Sequence changes in a minibinder designed against a halobacterial oligopeptide ABC transporter ATP-binding protein

The target was the oligopeptide ABC transporter ATP-binding protein from Halobacteria.

Target sequence: MTDTEQETLVRVEGLEKEFPVGSGLVTDLLNSIRGEEGDAVHAIDGIDFDLREGETFGIAGESGCGKTTTGMCLTKLYEPTGGSIYYDGEDIADKSGSDLTNFRQNAQMIFQDPFESLNPRMTVYDTVVEPLRIHDIPNQRARVRRALEFAELEPAESFFDRYPHELSGGQRQRLAIARALVIDPEFIVADEPVSMLDVSLRAGVLSLLERMTDEFGLSVVYISHDLSLLRHMCDRLAIMYMGKIVEQGPTEEIITNPKHPYTRALIDAVPVPDPTAGRERVELQGEVGDAINVPSGCRFKNRCEKYIGGVCDAVQPPLERKSDVEDEREVACHLYESAEGFDPYAGIEDEREDAAEPVESSAD

Starting binder sequence: GLEEVKKEALRRAAEKVKELPILDEYELFLVFFDIAKELYKEANEDDEDGEPFNEYIFIEVRMFFKANYEYLQAVQENR

Structure prediction before any mutation:
Amino acid sequence: MTDTEQETLVRVEGLEKEFPVGSGLVTDLLNSIRGEEGDAVHAIDGIDFDLREGETFGIAGESGCGKTTTGMCLTKLYEPTGGSIYYDGEDIADKSGSDLTNFRQNAQMIFQDPFESLNPRMTVYDTVVEPLRIHDIPNQRARVRRALEFAELEPAESFFDRYPHELSGGQRQRLAIARALVIDPEFIVADEPVSMLDVSLRAGVLSLLERMTDEFGLSVVYISHDLSLLRHMCDRLAIMYMGKIVEQGPTEEIITNPKHPYTRALIDAVPVPDPTAGRERVELQGEVGDAINVPSGCRFKNRCEKYIGGVCDAVQPPLERKSDVEDEREVACHLYESAEGFDPYAGIEDEREDAAEPVESSAD
Amino acid sequence: GLEEVKKEALRRAAEKVKELPILDEYELFLVFFDIAKELYKEANEDDEDGEPFNEYIFIEVRMFFKANYEYLQAVQENR
Repeated sequence: MTDTEQETLVRVEGLEKEFPVGSGLVTDLLNSIRGEEGDAVHAIDGIDFDLREGETFGIAGESGCGKTTTGMCLTKLYEPTGGSIYYDGEDIADKSGSDLTNFRQNAQMIFQDPFESLNPRMTVYDTVVEPLRIHDIPNQRARVRRALEFAELEPAESFFDRYPHELSGGQRQRLAIARALVIDPEFIVADEPVSMLDVSLRAGVLSLLERMTDEFGLSVVYISHDLSLLRHMCDRLAIMYMGKIVEQGPTEEIITNPKHPYTRALIDAVPVPDPTAGRERVELQGEVGDAINVPSGCRFKNRCEKYIGGVCDAVQPPLERKSDVEDEREVACHLYESAEGFDPYAGIEDEREDAAEPVESSAD
Repeated sequence: GLEEVKKEALRRAAEKVKELPILDEYELFLVFFDIAKELYKEANEDDEDGEPFNEYIFIEVRMFFKANYEYLQAVQENR
């Protein structure tokens, strides 16, 4: 029995994160001197989701959609510009000093490039023991050995004195996983954990990540562009586009029966070995839009083959349950009828009469 | 704070790389990182409740370097 009214471990409400355009020392200096506020990139522009205890949750989307930034906010590596993140019911925004240290003991991150977190001046032993030293955890050598052995860096002692550059890419990622696990966290964000690995090494690291969740009962957020990976690893899935979640819910339902036009196009772009399968390829129109010049209304409208007119231009579709969708997912799309009382046509009644009812895309 | 440490480390790294052979990105990072780590240590000598140099501080330092790598590269190539 895994489906539950289980306690929410992490709750994300209206999360926003902005970056100044052209961030860098020279650009920041010029803006400061001129007294100008430059344009901002809305990397995350109001997202909502939760992570339940023991749950695996996936975040997918094209490059630049905000998925990595979301992971950085969840672990407080970035400070949100707006909204709230609650961990065990407590807002993490105000955590500092010992409260922040305690949060970081329980919330760990695995990066796409392990050199993002692996200090080149530290040995393997120093890398894995550091969290234990910071938090005054006893039995340090034994814990380091167990973490390395779990990560299949064996015999553990043969690695102790090596530096990260003396390891293969797969071994560096296994080291990063061992470091994340050594402190017995409750929550992990894994950002593209296998994407930089040779294909032959990916299965081994994915198996390790599965054992991580199964053996320690961890709650995990997987960030990936690989929908096959997320289908395999995750209980629930969120699809991000231009800083927004456009669809979220049970992974299998979203993958096999996508509702948002972006989700459908993203899934249809994956190669299908059998051309007689019952689903045609959908070519994604255009490219991901610039997060600086965010369109009004639906952000996907300029690339959407199911565009239905003025409501898509005028009203940003909320992420919500739909009464004409059979499962518990939420969809940010005007094609479907709100189950929560939202009326996108309330201020544009004449256009509502001209708009077609939500057209179920032929599942042909 | 950490922002001041990162900016001062970049300034000192820019001066130091003028005297070195052309370095690749990893080598440039090591120059910058060693300076940043020492400055961080100095900035926190008097702060008993200060955060030790840990994974999260390393990540911020690494990210700052990546955002400013091209500046260091340009300084070295145009010296």

All structures and all effects on binding were inferred from computational predictions, and none was measured.

The first mutant carried Leu30→Phe in the binder's second helix, and a first look suggested much weaker predicted binding than for the starting design, which served as the reference. Leu30 had rested against Pro120 and Arg121 in a target loop. With phenylalanine, the model could not settle on a reliable bound arrangement, so no new contacts could be assigned. The rigid ring may have been a poor fit for a space that suited leucine. The change was discarded.

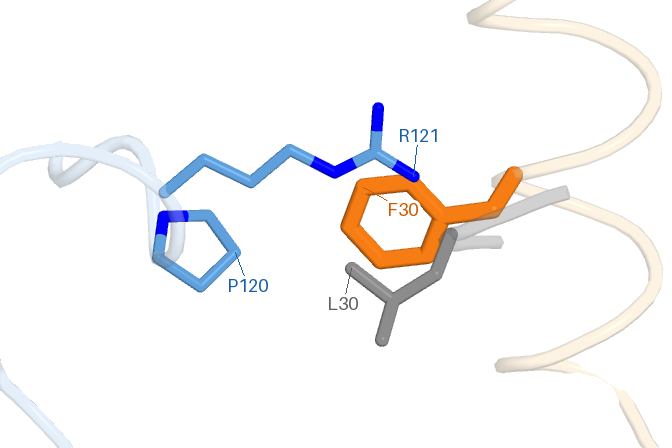
Leu30→Phe beside target Pro120 and Arg121, with the old side chain in gray, the new one in orange and the target's residues in blue. Dashes in these pictures mark polar contacts in a single prediction; the text follows the consensus of the predictions, so the two can differ.

With Leu30→His, affinity for the target was expected to fall sharply. The binder's placement was again too uncertain to show what replaced the leucine contacts with target Pro120 and Arg121. Histidine is smaller and more polar than phenylalanine, but both are flat rings, which suggested that shape mattered at this position. The reference kept Leu30.

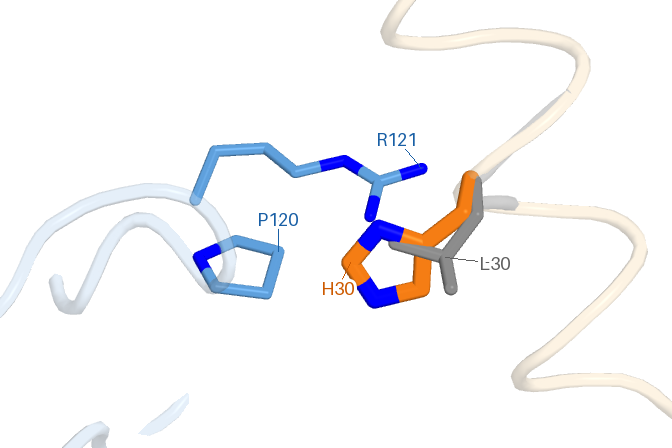
Leu30→His, with the mutant laid onto the earlier design's pose, near target Pro120 and Arg121.

For Tyr56→Trp, in the binder's third helix, the predicted effect on binding was favorable. Tyrosine had contacted target Leu77 and Arg104 and formed a hydrogen bond to the backbone of Ala107. Tryptophan gave up that bond, kept the contacts with Leu77 and Arg104, and also reached Thr75 and Gln108. Its broader ring system probably covered enough additional surface to outweigh the lost hydrogen bond. This mutant became the reference.

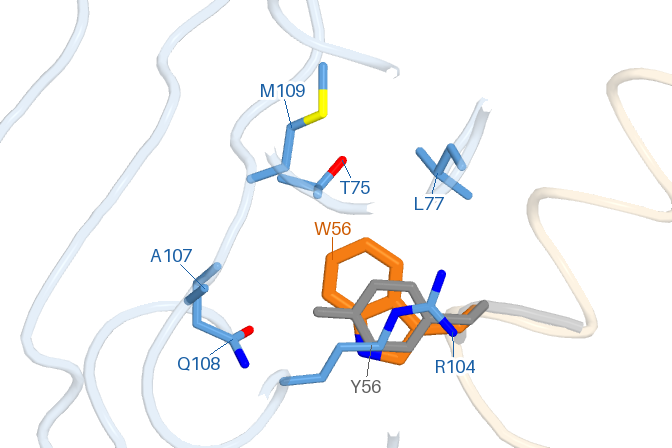
Tyr56→Trp among target Thr75, Leu77, Arg104, Ala107, Gln108 and Met109.

The Glu55→Met mutant, altered at the neighboring position in the third helix, showed better predicted binding. Glutamate had formed a salt bridge with target Arg179, but it also lay close to the like charge of target Glu130. Methionine kept a backbone hydrogen bond to Glu130, still lay against Arg179, and added a contact with Phe111. Elsewhere, binder Tyr26 met target Phe115, and binder Arg62 formed a salt bridge with target Glu116. Relief of charge repulsion and better nonpolar packing plausibly more than repaid the loss of the bridge to Arg179. The new reference carried both Met55 and Trp56.

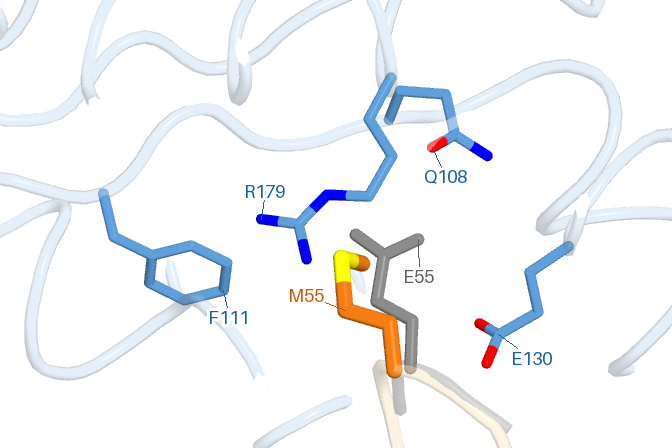
Glu55→Met with target Gln108, Phe111, Glu130 and Arg179.

On a first look, Phe58→Tyr in the third helix seemed to leave predicted binding about the same. Phenylalanine had lain along target Ser117, Leu118, Asn119 and Pro120. Tyrosine preserved these contacts and added hydrogen bonds to the backbone of Glu116 and Leu118, while binder Pro52 came against target Ile134. The new bonds may only have offset the cost of taking a hydroxyl group out of water. The reference retained Phe58.

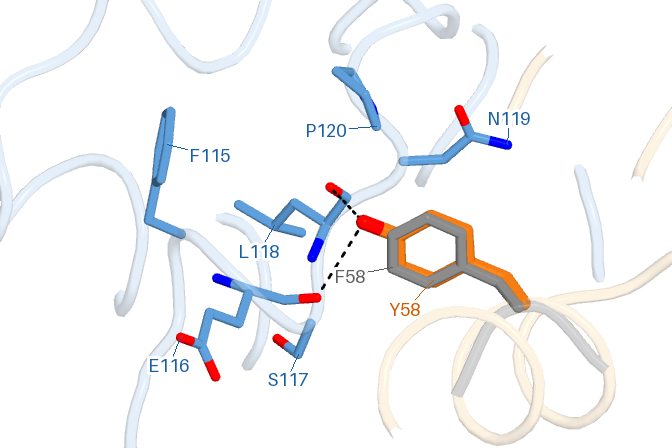
Phe58→Tyr along the target stretch from Phe115 to Pro120.

With Phe58→Asn, affinity was expected to decrease greatly. Asparagine formed hydrogen bonds to the backbone of target Ser117 and Leu118, but of the surface that phenylalanine had covered, it remained packed only against Asn119. Binder Met55 lost target Phe111 and the salt bridge from binder Arg62 to target Glu116 disappeared, although the contact between Pro52 and target Ile134 appeared. Taken with the tyrosine result, this suggested that coverage by a large ring mattered more here than backbone hydrogen bonds. The change was not kept.

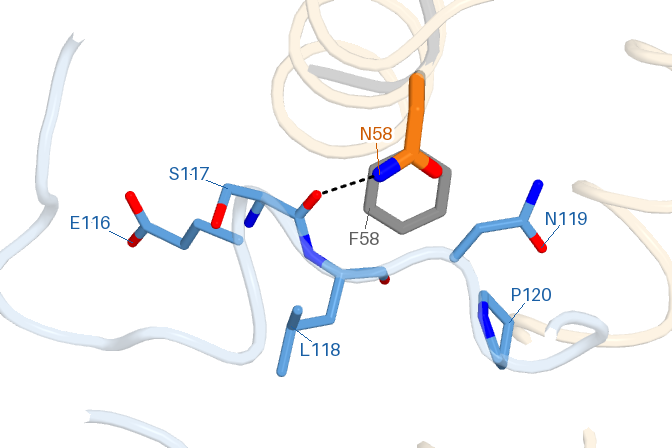
Phe58→Asn beside target Glu116, Ser117, Leu118, Asn119 and Pro120.

For Tyr26→Met in the second helix together with Phe58→His, the computed effect on binding was unfavorable. Tyr26 had contacted target Phe115, whereas methionine only grazed Pro120. His58 stayed against target Ser117, Leu118 and Asn119 and formed a hydrogen bond to the backbone of Glu116, but it no longer reached Pro120. Binder Leu30 gained a contact with target Arg121, while binder Asn54, Arg62 and Met63 lost their interactions with target Ile134, Glu116 and Tyr78, respectively. Reduced aromatic packing was a plausible cause, but it could not be assigned to either change alone. Neither was retained.

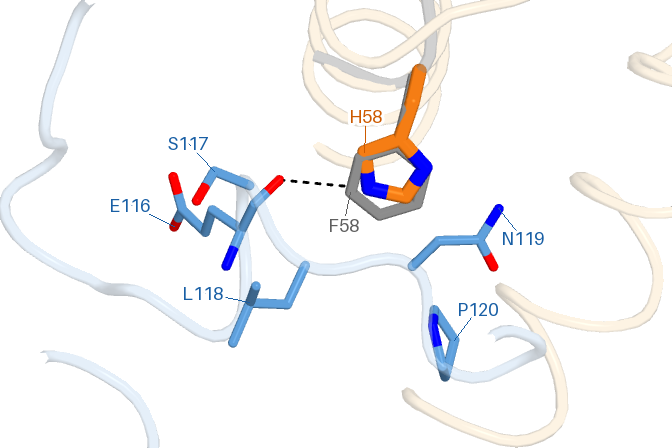
Phe58→His with the target residues from Glu116 to Pro120.

The mutant combining Leu30→Asn and Asp34→Ser, both in the second helix, showed poorer predicted binding. Leu30 had rested on target Pro120, while asparagine made only marginal contact with Arg121. At position 34, a salt bridge to Arg121 gave way to a hydrogen bond from the uncharged serine. The binder gained a backbone hydrogen bond between Asp49 and target Ser98 and a contact between Pro52 and target Ile134, but Tyr26 and Met55 lost target Phe115 and Phe111. The loss of nonpolar contact, the loss of charge pairing, or both could have been responsible. The reference was unchanged.

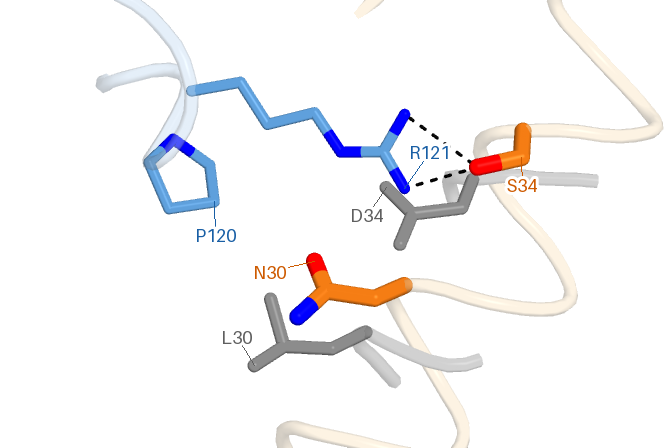
Leu30→Asn and Asp34→Ser near target Pro120 and Arg121.

A first look at Phe64→Leu, in the third helix, suggested little effect on predicted binding. Neither side chain made lasting contact with the target, which was consistent with a position outside the interface. The salt bridge between binder Arg62 and target Glu116 was lost without an evident penalty, so that pairing appeared dispensable in this setting. The reference kept Phe64.

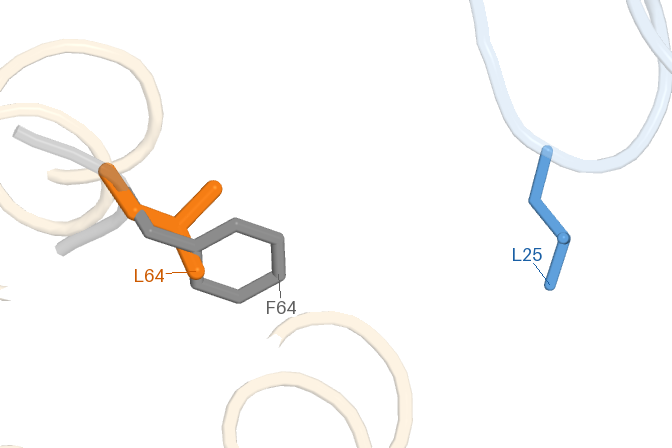
Phe64→Leu, shown with target Leu25.

With Trp56→Ala, affinity was expected to drop steeply. In the reference, tryptophan spanned target Thr75, Leu77, Arg104, Gln108 and Met109, whereas alanine reached only Arg104. Binder Tyr26, Asn54 and Met55 also lost target Phe115, Ile134 and Phe111, respectively. New contacts from binder Leu30, Pro52 and Met55 to target Arg121, Ile134 and Ser117 did not compensate. The large ring thus appeared both to fill its own site and to steady neighboring contacts, and it was retained.

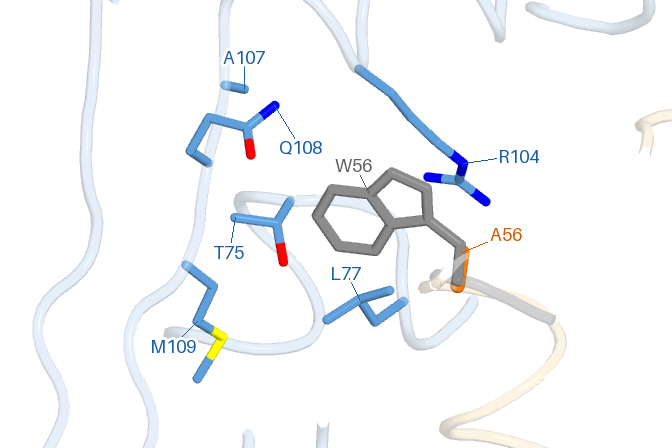
Trp56→Ala among target Thr75, Leu77, Arg104, Ala107, Gln108 and Met109.

For Lys7→Gln in the first helix together with Phe53→Met in the loop before the third, the predicted effect on binding was about neutral. Position 7 had no persistent contact with the target in either this mutant or the reference. At position 53, phenylalanine and methionine both merely brushed target Asn119 and Glu130. The result was consistent with peripheral roles for both positions, and neither change was carried forward.

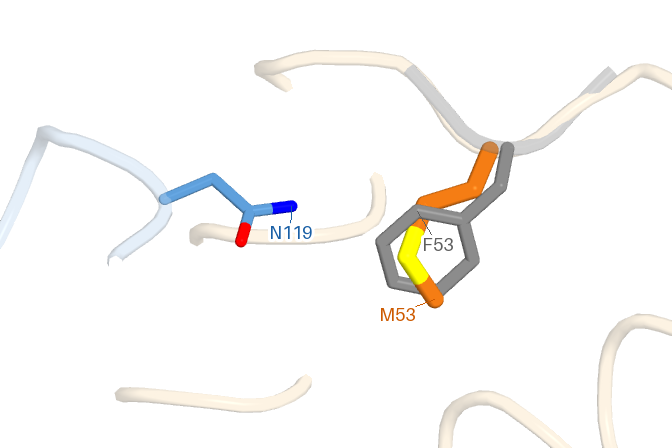
Phe53→Met near target Asn119.

The Trp56→Val mutant showed much poorer predicted binding. Like alanine, valine contacted only target Arg104 and left Thr75, Leu77, Gln108 and Met109 without the cover that tryptophan had provided. The contacts of binder Asn54 with target Ile134 and Met55 with target Phe111 were lost, as was the salt bridge from Arg62 to target Glu116. Hydrophobicity alone was apparently insufficient without the reach of a large side chain. Trp56 stayed in the reference.

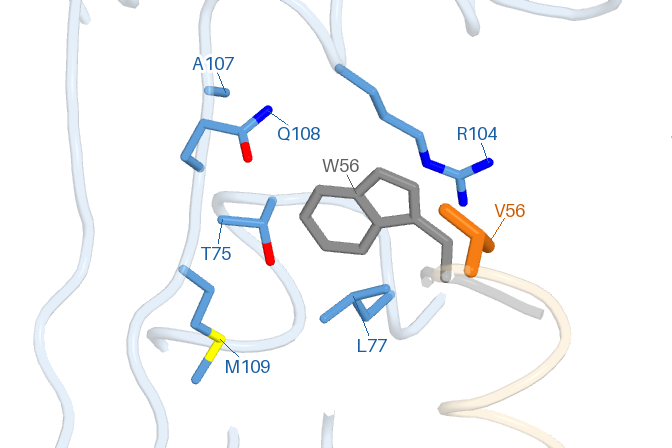
Trp56→Val among target Thr75, Leu77, Arg104, Ala107, Gln108 and Met109.

On a first look, Phe33→Leu with Lys41→Asp, both in the second helix, seemed to improve predicted binding. Phe33 had contacted target Asn119 and Arg121, whereas leucine settled against Pro120, and binder Pro52 gained a contact with target Ile134. Position 41 had no stable contact with the target as either lysine or aspartate. Leucine may have fitted the nonpolar proline ring well, but an indirect effect of the charge reversal could not be excluded because the changes were not tested separately. Both entered the reference.

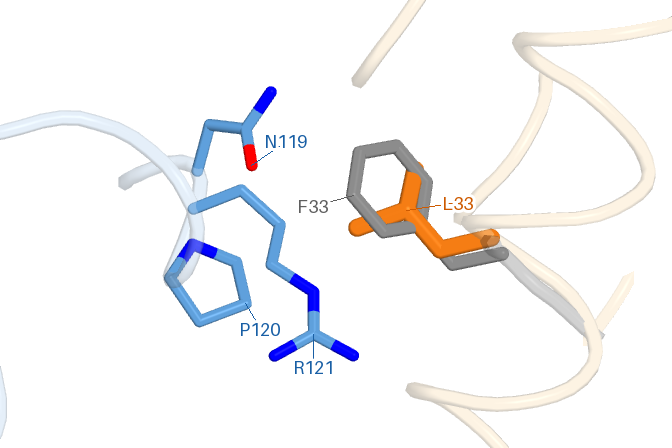
Phe33→Leu beside target Asn119, Pro120 and Arg121.

With Asn54→Arg, in the loop before the third helix, and Trp56→Lys, affinity was expected to decrease severely. Arginine kept the contact that asparagine had made with target Ile134 and added Glu130, while lysine retained only Arg104 from the tryptophan site. Both new side chains placed positive charge near the positively charged target Arg104. Binder Tyr26, Pro52 and Met55 lost target Phe115, Ile134 and Phe111, although binder Leu10 gained target Leu25. Removal of the ring could have sufficed, given the alanine and valine results, and repulsion may have added to the penalty. Neither change was kept.

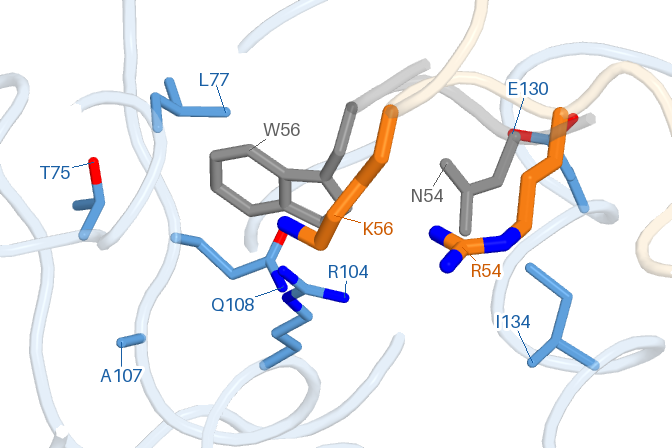
Trp56→Lys and Asn54→Arg with target residues including Leu77, Arg104, Glu130 and Ile134.

The best design overall carried Phe33→Leu, Lys41→Asp, Glu55→Met and Tyr56→Trp. Its predicted binding was far better than that of the starting design, and its interface was modelled with confidence.

Final binder sequence: GLEEVKKEALRRAAEKVKELPILDEYELFLVFLDIAKELYDEANEDDEDGEPFNMWIFIEVRMFFKANYEYLQAVQENR

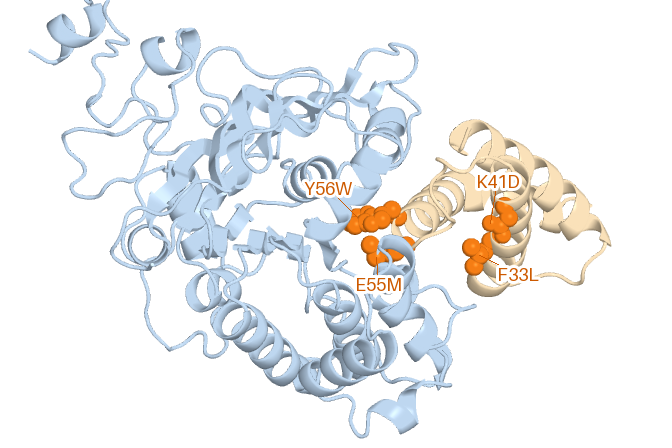
The whole final complex, with the target in pale blue, the binder in pale orange and the side chains that differ from the start as orange spheres.

The predictions favored an interface anchored by large, mostly nonpolar side chains on the binder's third helix. Position 56 did best with tryptophan, which covered target Thr75, Leu77, Arg104, Gln108 and Met109. Position 55 favored uncharged methionine over glutamate near target Phe111, Glu130 and Arg179, and position 58 favored phenylalanine or tyrosine along target Ser117 to Pro120. On the second helix, the best design gathered Tyr26, Phe29, Leu30 and Leu33 around target Pro120, with leucine preferred at position 30. It also paired binder Asp34 with target Arg121, Glu51 with Arg104, and Arg62 and Lys66 with Glu116, although none of these residues was changed alone. The predictions argued against small side chains at position 56, phenylalanine or histidine at position 30, trading the ring at position 58 for a small hydrogen-bonding group and, less certainly, placing like charges near target Glu130 or Arg104.